# Shaping an antibody against a streptococcal conserved domain protein

The starting design is an antibody Fv, a pair of heavy-chain and light-chain variable domains, and it has no reliably predicted position on its target, a conserved domain protein from Streptococcus. All structures and binding outcomes here come from a structure prediction model rather than from measurement.

Target sequence: MDAIRIYARSQVQPVLEKYIYQAYENDLKAIKVTVFYPVDDQEAKRIIELCRDIPAVLDAKWLFGTVIFKVYLKH

Starting design: VH: EVQLLESGGDLIQPGGSLRLSCAASGVTVSSHPMSWVRQAPGKGLEWVSIINTDGSTNYADSVKGRFTISRDNSKNTLYLQMHSLRAEDTAVYYCARQFFAYFMDVWGKGTTVTVSS VL: DIVMTQSPSFLSASVGDRVTITCRASQGVRRSLAWYQQKPGKAPKLLIQAARLLKSGVPSRFSGSGSGTEFTLTISSLQPEDFATYYCQQLYSVPFTFGQGTKVEIK

Predicted starting complex, target first:
């Protein structure tokens, strides 16, 4: 499972949508998302909500204090 | 909330030209692929054309060389320029937002093109 | 071109019936398949995304299944508002072809 790498706040939604559906089609159960910018609680909440709004996503979790998120996919 | 509104449909003679517009609100036309789909009276849906986020385009064989899809990002509007119209182009034309290779989630209400002598 | 063939073309059913519509692709399309509902005089409405994923706001009696060349749309208990025409569409390769439609009518 390759990690999704996101370099700007404005790119979170389009990159998530594209790569999450690719992972879903390949029957992956989870993916890692790494952002390459600082993450505070507000940004972490925003990213989690964006993930949860994608129909292929079962759940998403922030690895607290990091720039890493785990995204769990539906089957 | 996302809305798409088509306009420019008309009654036109064979061989004529027409430009359809699709005004978008709540979505940026360059942020996702956008497609035109048509439906002749009493018939099923037929995909016509797509413009992708990178600006590349594709067309159904039935319209290649006669139709051109484009967008104007400053007006947030999608266009379908139609030339050399034929009776078989008579249809309701819908614009739709496409989510990559998976679905078309937002559709306009349609605009009617009638090509008749 | 990938030909999408729906079965049946017409379906007569009663409220409460379980309805199954199939869609066959002439070539594999993975999960790049959507289902739409269309009522007379209205634009199509998306029901099922990426073969299996129910669109938000669509009743849970609708479900989709399949991958590759064989797909089904199921309505577990038909309601009066479900009498419509249903289309599948492959979005795997251009041209993004639709099935011919399945008209579901009251018996």
């Amino acid at each position: 499972m390759d990690a999704i790498r996101i370099y700007a706040r404005s790119q979170v939604q389009p990159v998530l949508e594209k790569y999450i559906y690719q992972a879903y089609e390949n029957d992956l159960k989870a993916i890692k998302v790494t952002v390459f910018y600082p993450v505070d609680d507000q940004e972490a909440k925003r990213i989690i909500e964006l993930c949860r709004d994608i129909p292929a996503v079962l759940d998403a979790k922030w690895l607290f204090g990091t720039v890493i998120f785990k995204v769990y996919l539906k089957h | 909330e996302v809305q798409l509104l088509e306009s420019g449909g008309d009654l036109i003679q064979p061989g004529g030209s027409l430009r359809l517009s699709c005004a978008a609100s709540g979505v940026t036309v360059s942020s996702h692929p956008m497609s035109w789909v048509r439906q002749a009276p009493g018939k099923g849906l037929e995909w016509v054309s797509i413009i992708n986020t990178d600006g590349s385009t594709n067309y159904a064989d039935s319209v290649k060389g006669r139709f051109t899809i484009s967008r104007d990002n400053s007006k947030n509007t999608l266009y379908l320029q139609m030339h050399s119209l034929r009776a078989e182009d008579t249809a309701v034309y819908y614009c739709a937002r496409q989510f990559f290779a998976y679905f078309m989630d937002v559709w306009g209400k349609g605009t009617t093109v009638t090509v008749s002598s | 071109d990938i030909v999408m063939t729906q079965s049946p073309s017409f379906l007569s059913a009663s409220v409460g019936d379980r309805v199954t519509i199939t869609c066959r692709a002439s070539q594999g399309v993975r999960r790049s398949l959507a289902w739409y509902q269309q009522k007379p005089g209205k634009a199509p409405k998306l029901l099922i995304q990426a073969a299996r994923l129910l669109k938000s706001g669509v009743p849970s009696r609708f479900s989709g299944s399949g991958s590759g060349t064989e797909f089904t749309l199921t309505i577990s208990s038909l309601q009066p508002e479900d009498f419509a025409t249903y289309y599948c569409q492959q979005l795997y390769s251009v041209p993004f072809t639709f099935g011919q439609g399945t008209k579901v009518e009251i018996k």

Residues are numbered sequentially along each chain, without an antibody numbering scheme. Each step alters the running best, initially the starting design, and is compared with it.

## Step 1: light-chain R31S

What happens when a long, positive arginine in CDR-L1 becomes a small, neutral serine?

Result: The variant is a poorer predicted binder. Neither design docks convincingly, so no particular contact can be blamed, and the arginine stays.

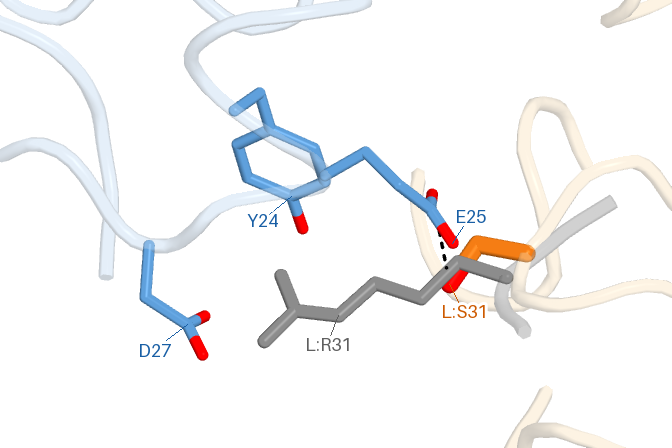
Light-chain R31S with target Y24, E25 and D27, showing the old side chain in gray, the new one in orange and target residues in blue. Only one of the repeated predictions is pictured each time, with dashes for its possible hydrogen bonds; the text counts only contacts that most of the models share.

## Step 2: heavy-chain F99H and light-chain Q49F

Suppose a CDR-H3 phenylalanine becomes the more polar histidine, while a light-chain framework glutamine becomes phenylalanine. How does the design fare?

Result: It is inferior by the score. Its placement remains uncertain, leaving the decline unexplained, and both substitutions are dropped.

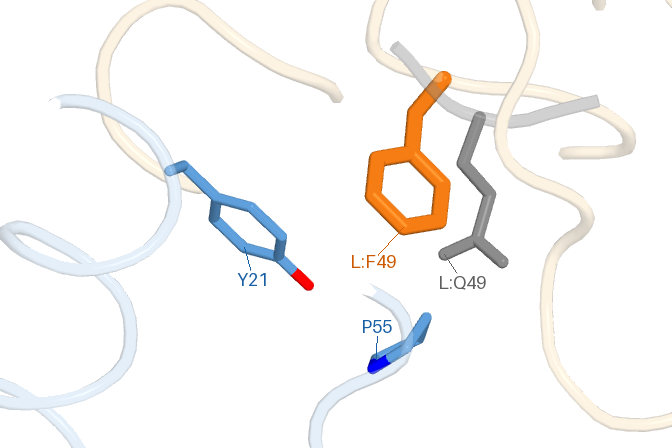
Light-chain Q49F with target Y21 and P55.

## Step 3: light-chain A50W and R52M

What follows from making CDR-L2 bulkier and more hydrophobic?

Result: A poorer predicted binder follows, and the pair is discarded. Tryptophan needs much more room than alanine, and methionine lacks arginine's charge, but without a dependable complex we cannot say which matters.

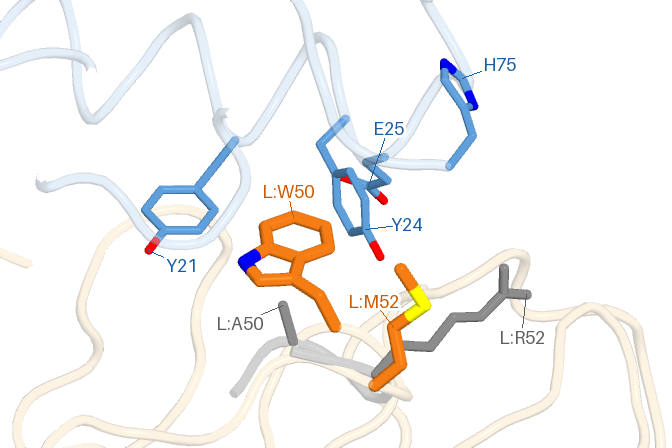
Light-chain A50W and R52M with target Y21, Y24, E25 and H75.

## Step 4: heavy-chain F103L

How does leucine compare with phenylalanine at this CDR-H3 position?

Result: By the score, leucine is inferior, so phenylalanine remains. Both are hydrophobic, which suggests that size or ring shape counts, though there are no trustworthy contacts to confirm it.

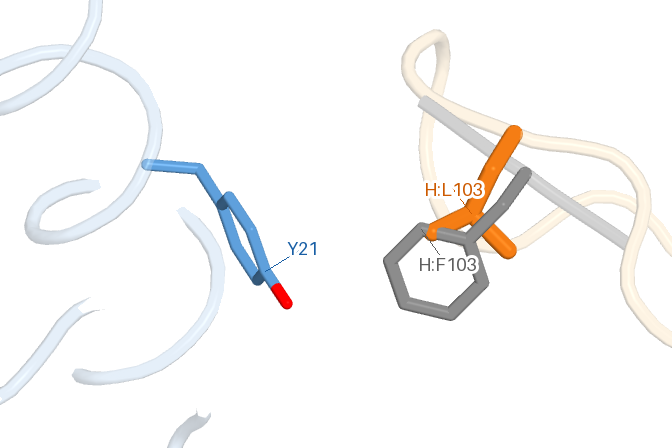
Heavy-chain F103L with target Y21.

## Step 5: heavy-chain Y102I

What if the neighboring CDR-H3 tyrosine becomes a branched, nonpolar isoleucine?

Result: This too is a poorer predicted binder. The ring and its hydroxyl disappear together, and the unsettled docking cannot tell us which is missed. Tyrosine is retained.

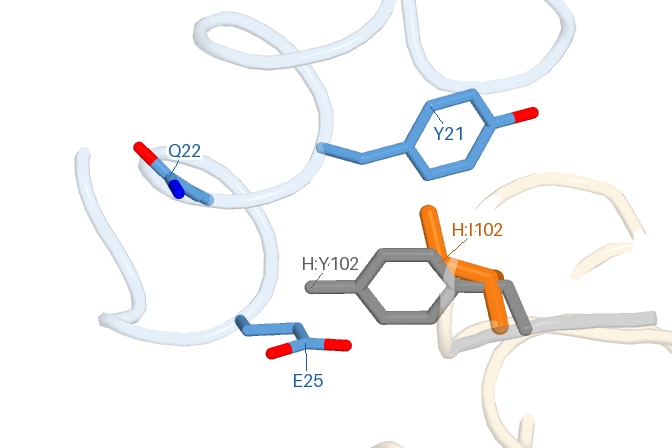
Heavy-chain Y102I with target Y21, Q22 and E25.

## Step 6: heavy-chain H32Y and F103L, light-chain L53R

What comes of combining a tyrosine in CDR-H1, a leucine in CDR-H3 and a positive charge in CDR-L2?

Result: The combination is inferior by the score and is set aside. Heavy-chain F103L was already unfavorable alone, so we learn little about its companions, and no reliable pose emerges.

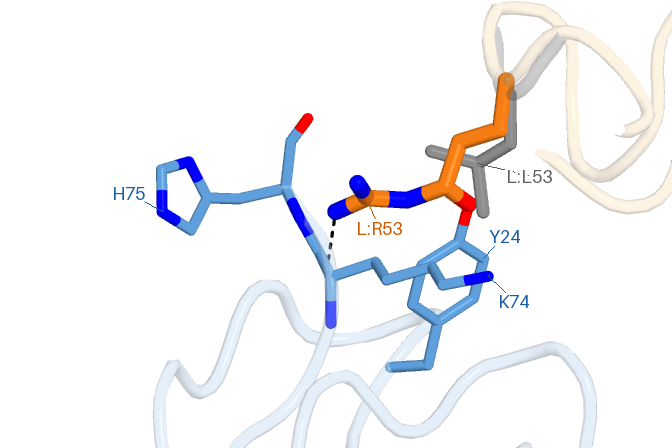
Light-chain L53R with target Y24, K74 and H75, the old binder laid onto the new pose.

## Step 7: light-chain R30W

How does the design respond when a CDR-L1 arginine gives way to a large, uncharged aromatic?

Result: It is about level by the score, and the running best is unchanged. The position seems tolerant, although that is weak evidence while both designs lack a definite binding site.

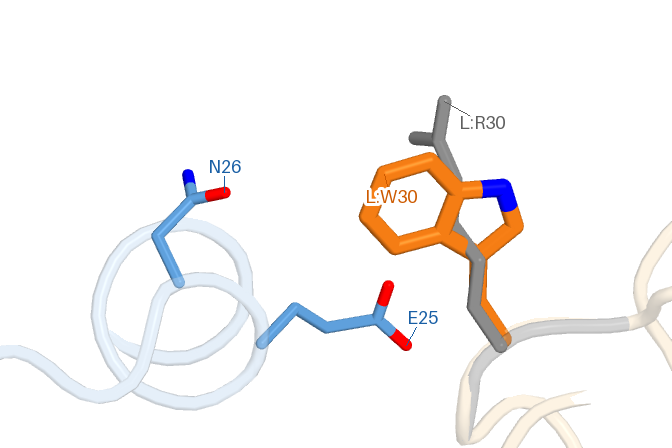
Light-chain R30W with target E25 and N26.

## Step 8: light-chain R31H and L53M

What happens with a shorter, mostly neutral histidine in CDR-L1 and a flexible methionine in CDR-L2?

Result: The pair makes a poorer predicted binder and is not kept. The decline echoes step 1, which also removed light-chain R31, but the second substitution and the uncertain docking prevent a firm conclusion.

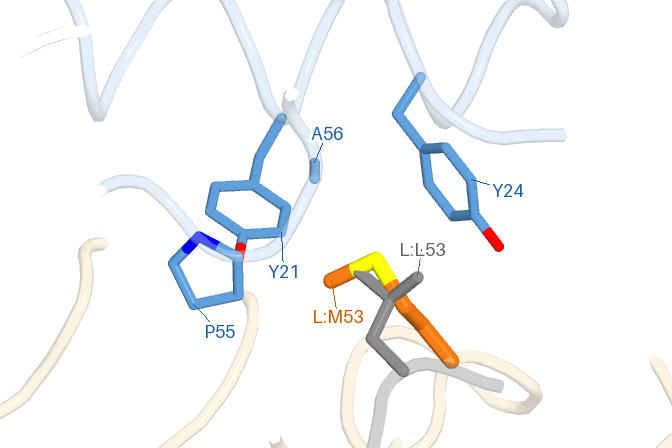
Light-chain L53M with target Y21, Y24, P55 and A56.

## Step 9: heavy-chain Y102A and F103I

Suppose two adjacent CDR-H3 aromatics become smaller aliphatic residues. What then?

Result: The design is inferior by the score, again with no credible pose. Together with steps 4 and 5, this suggests that the rings are useful, perhaps in shaping the loop. Both stay.

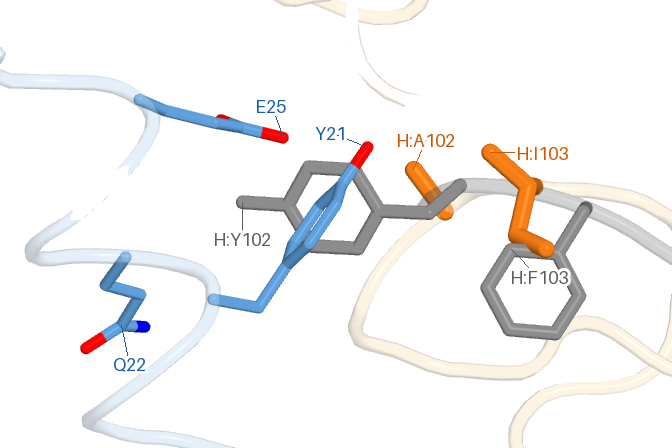
Heavy-chain Y102A and F103I with target Y21, Q22 and E25.

## Step 10: heavy-chain F100W

What does replacing a CDR-H3 phenylalanine with tryptophan do?

Result: It gives a better predicted binder, which becomes the running best. Where the phenylalanine design had no settled position, heavy-chain W100 now lies against E17 and K18 on a target helix and hydrogen-bonds to E17. Tryptophan offers a broader face and a ring NH donor that phenylalanine lacks, and these plausibly anchor the loop.

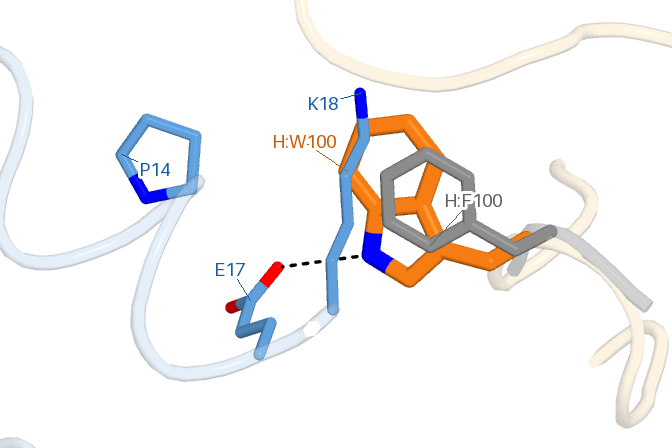
Heavy-chain F100W with target P14, E17 and K18.

## Step 11: light-chain L91T

What if a CDR-L3 leucine becomes the smaller, polar threonine?

Result: The variant is superior by the score and is carried forward. Neither residue touches the target consistently, yet the pose shifts. Heavy-chain W100 gains packing on target Y21 and a hydrogen bond to the backbone of target E17. Heavy-chain F99 moves from target E17 and Y21 to D53, and heavy-chain H32 loses its hydrogen bond to target E17. The benefit appears indirect, possibly through how the loops sit together.

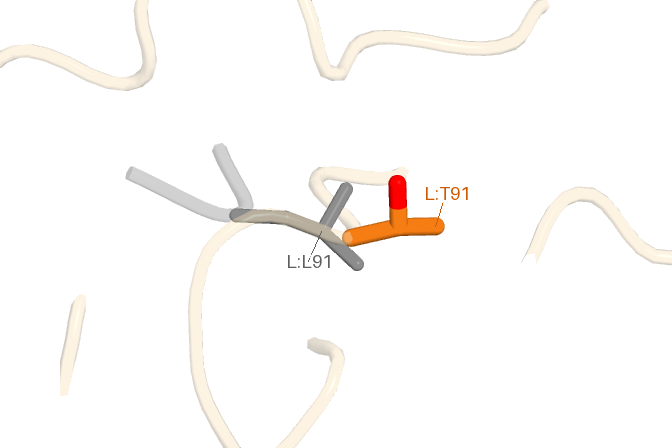
Light-chain L91T, with no target residue close enough to be drawn.

## Step 12: heavy-chain A101Y

How does the design take a tyrosine in place of a small CDR-H3 alanine?

Result: It becomes a far poorer predicted binder, and alanine stays. Heavy-chain A101 rests against target Y21, whereas the tyrosine variant no longer docks convincingly at all. A wide, rigid ring probably cannot fit so close to the target helix.

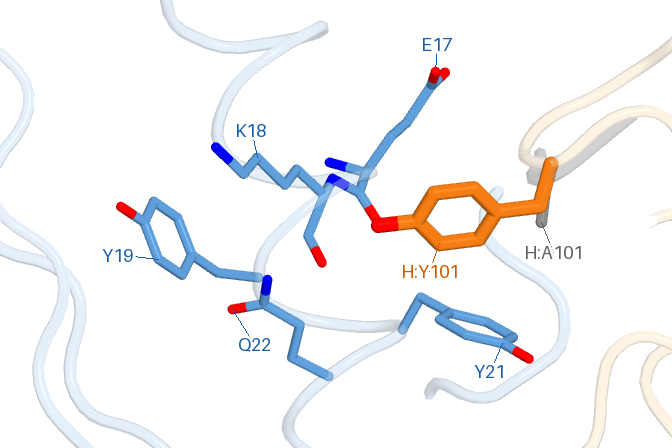
Heavy-chain A101Y with target E17, K18, Y19, Y21 and Q22, the variant laid onto the earlier design's pose.

## Step 13: heavy-chain W100Y and light-chain R30N

What happens when the CDR-H3 tryptophan becomes tyrosine and a CDR-L1 arginine becomes asparagine?

Result: The design is far inferior by the score, and neither substitution survives. Heavy-chain W100 spans target E17, I20, Y21, I54, P55 and A56. Tyrosine reaches only E17, Y21 and P55, and loses the hydrogen bond to the E17 backbone. Light-chain N30 trades a salt bridge with target E25 for a hydrogen bond to target N26.

The pose also shifts, and light-chain R31 and S32 lose backbone hydrogen bonds to target Y21, despite new contacts elsewhere. Losing tryptophan is the likelier cause, since light-chain position 30 seemed tolerant in step 7, but this step cannot separate them.

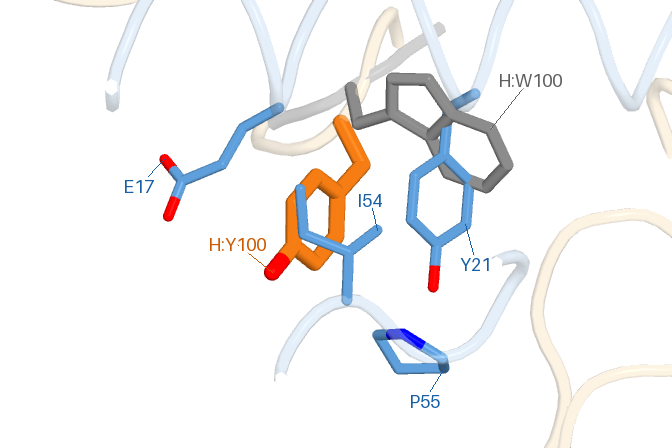
Heavy-chain W100Y with target E17, Y21, I54 and P55, the old binder laid onto the new pose.

## Step 14: light-chain R30S and R31K

How do serine and lysine compare with the two adjacent CDR-L1 arginines?

Result: The variant is a roughly equal predicted binder, so the running best stands. Light-chain S30 replaces the salt bridge to target E25 with a hydrogen bond. Light-chain K31 gives up arginine's hydrogen bonds to target Y21 and Y24 and its packing on E25, but still lies against Y24 and pairs with D27. Keeping a positive charge within reach of that aspartate may be what holds the score steady.

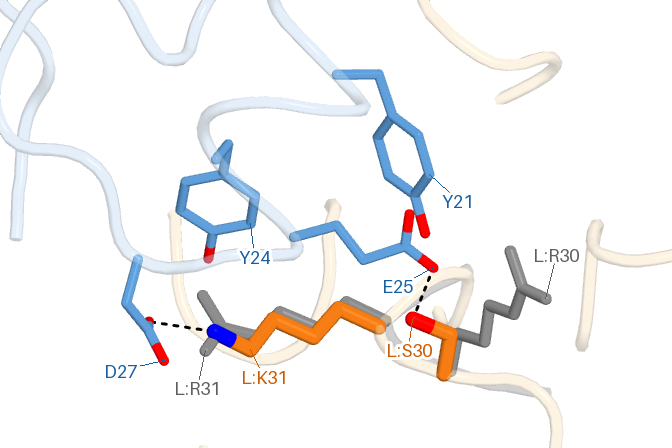
Light-chain R31K and R30S with target Y21, Y24, E25 and D27.

## Step 15: heavy-chain A101M, light-chain R30G and K55H

What comes of a methionine in CDR-H3, a glycine in CDR-L1 and a histidine in CDR-L2?

Result: Together they make a better predicted binder, and all three join the running best. Heavy-chain M101 packs against target Y21 as alanine did. Given step 12, its slender, flexible side chain presumably fits where a ring cannot. Light-chain G30 forfeits the salt bridge to target E25 and only grazes the surface, while light-chain position 55 makes no lasting contact before or after.

Elsewhere, light-chain R31 gains a backbone hydrogen bond to target E25, and heavy-chain H32 gains a hydrogen bond to target Q13. No single substitution can take the credit.

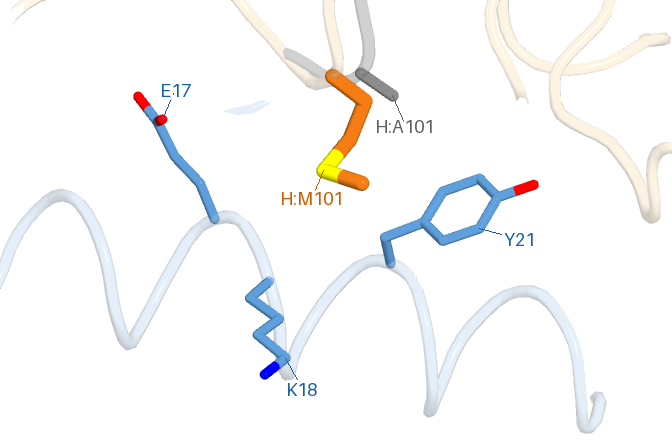
Heavy-chain A101M with target E17, K18 and Y21.

## Step 16: light-chain R31I and R52H

What if arginines in CDR-L1 and CDR-L2 become isoleucine and histidine?

Result: By the score the variant is inferior, and both arginines stay. Light-chain I31 still packs on target Y21, Y24 and E25, but loses the salt bridge to D27 and the hydrogen bonds to Y24 and E25. Light-chain R52 pairs with the same target D27 and hydrogen-bonds to the backbone of target H75, whereas histidine merely brushes Y24.

Light-chain A50 also loses its backbone hydrogen bond to target Y24, while heavy-chain W100 picks up packing on target I20. Depriving target D27 of both positive partners is a likely cost, though their shares are unknown.

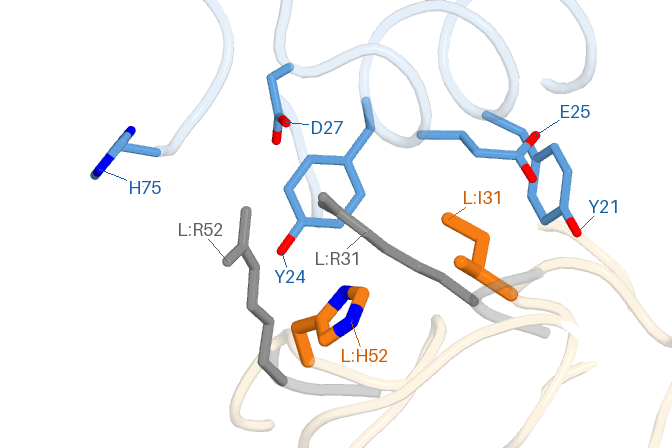
Light-chain R31I and R52H with target Y21, Y24, E25, D27 and H75.

## Step 17: heavy-chain Q98N and light-chain S32K

What follows from shortening a CDR-H3 glutamine to asparagine and lengthening a CDR-L1 serine to lysine?

Result: The design is superior by the score, and both substitutions are kept. Light-chain K32 retains the backbone hydrogen bond to target Y21 and exchanges serine's side-chain hydrogen bond for packing, plausibly because lysine's long hydrocarbon stem suits an aromatic neighbor.

Heavy-chain position 98 has no persistent target contact in either form. Heavy-chain M101 now also packs on target E17, while heavy-chain H32 loses its bond to target Q13. Either substitution, or both, could account for the gain.

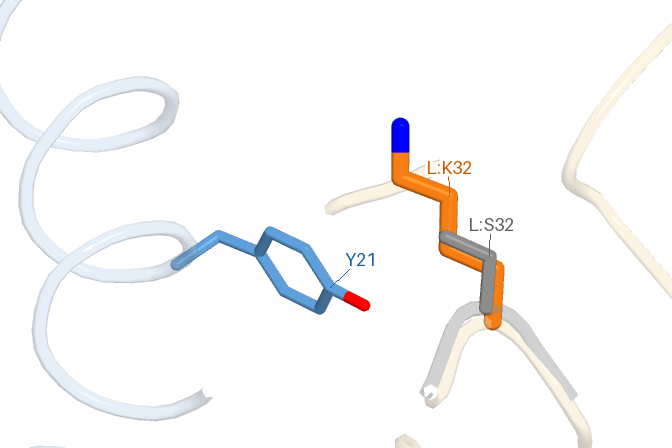
Light-chain S32K with target Y21.

## The final design and its interface

The design from step 17 is the best overall, a far better predicted binder than the start, with a confidently modelled interface. It carries heavy-chain Q98N, F100W and A101M, and light-chain R30G, S32K, K55H and L91T.

Final design: VH: EVQLLESGGDLIQPGGSLRLSCAASGVTVSSHPMSWVRQAPGKGLEWVSIINTDGSTNYADSVKGRFTISRDNSKNTLYLQMHSLRAEDTAVYYCARNFWMYFMDVWGKGTTVTVSS VL: DIVMTQSPSFLSASVGDRVTITCRASQGVGRKLAWYQQKPGKAPKLLIQAARLLHSGVPSRFSGSGSGTEFTLTISSLQPEDFATYYCQQTYSVPFTFGQGTKVEIK

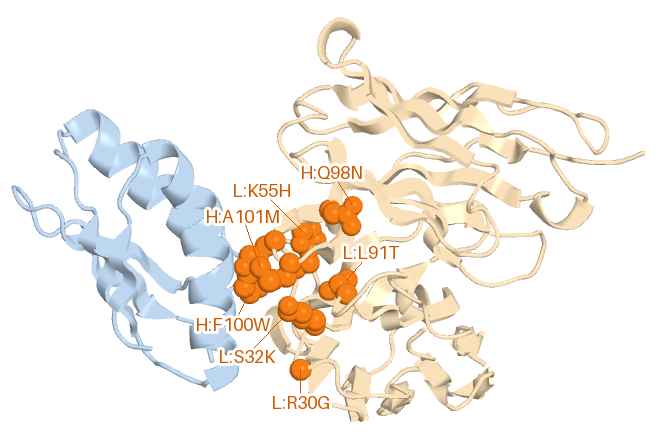
The whole final complex, with the target in pale blue, the binder in pale orange and side chains that differ from the start as orange spheres.

What does this target want from a binder? The predictions favor one that covers the helical face bearing target E17, Y21, Y24 and E25, along with the nearby loops. Tryptophan is preferred at heavy-chain position 100, where it bonds to the backbone of target E17 and reaches across Y21, I54, P55 and A56. Beside it, heavy-chain position 101 accepts a small or flexible nonpolar residue against target Y21.

On the light chain, the predictions favor a long, positive side chain at position 31 to meet target D27, and arginine at position 52 to reach the backbone of target H75. Light-chain K32 and A50 pack against target Y21 and Y24 respectively and add backbone hydrogen bonds. Light-chain Q49 rests on target P55, and light-chain L53 supplies hydrophobic packing against target Y24, P55, A56 and K74. Light-chain position 30 needs no charge, and threonine is favored at light-chain position 91 without direct contact.

The predictions argue against tyrosine at heavy-chain position 101, a smaller ring at heavy-chain position 100, and stripping the positive charges that face target D27. More tentatively, since the evidence comes from designs without a settled pose, they also discourage removing the aromatics at heavy-chain positions 102 and 103.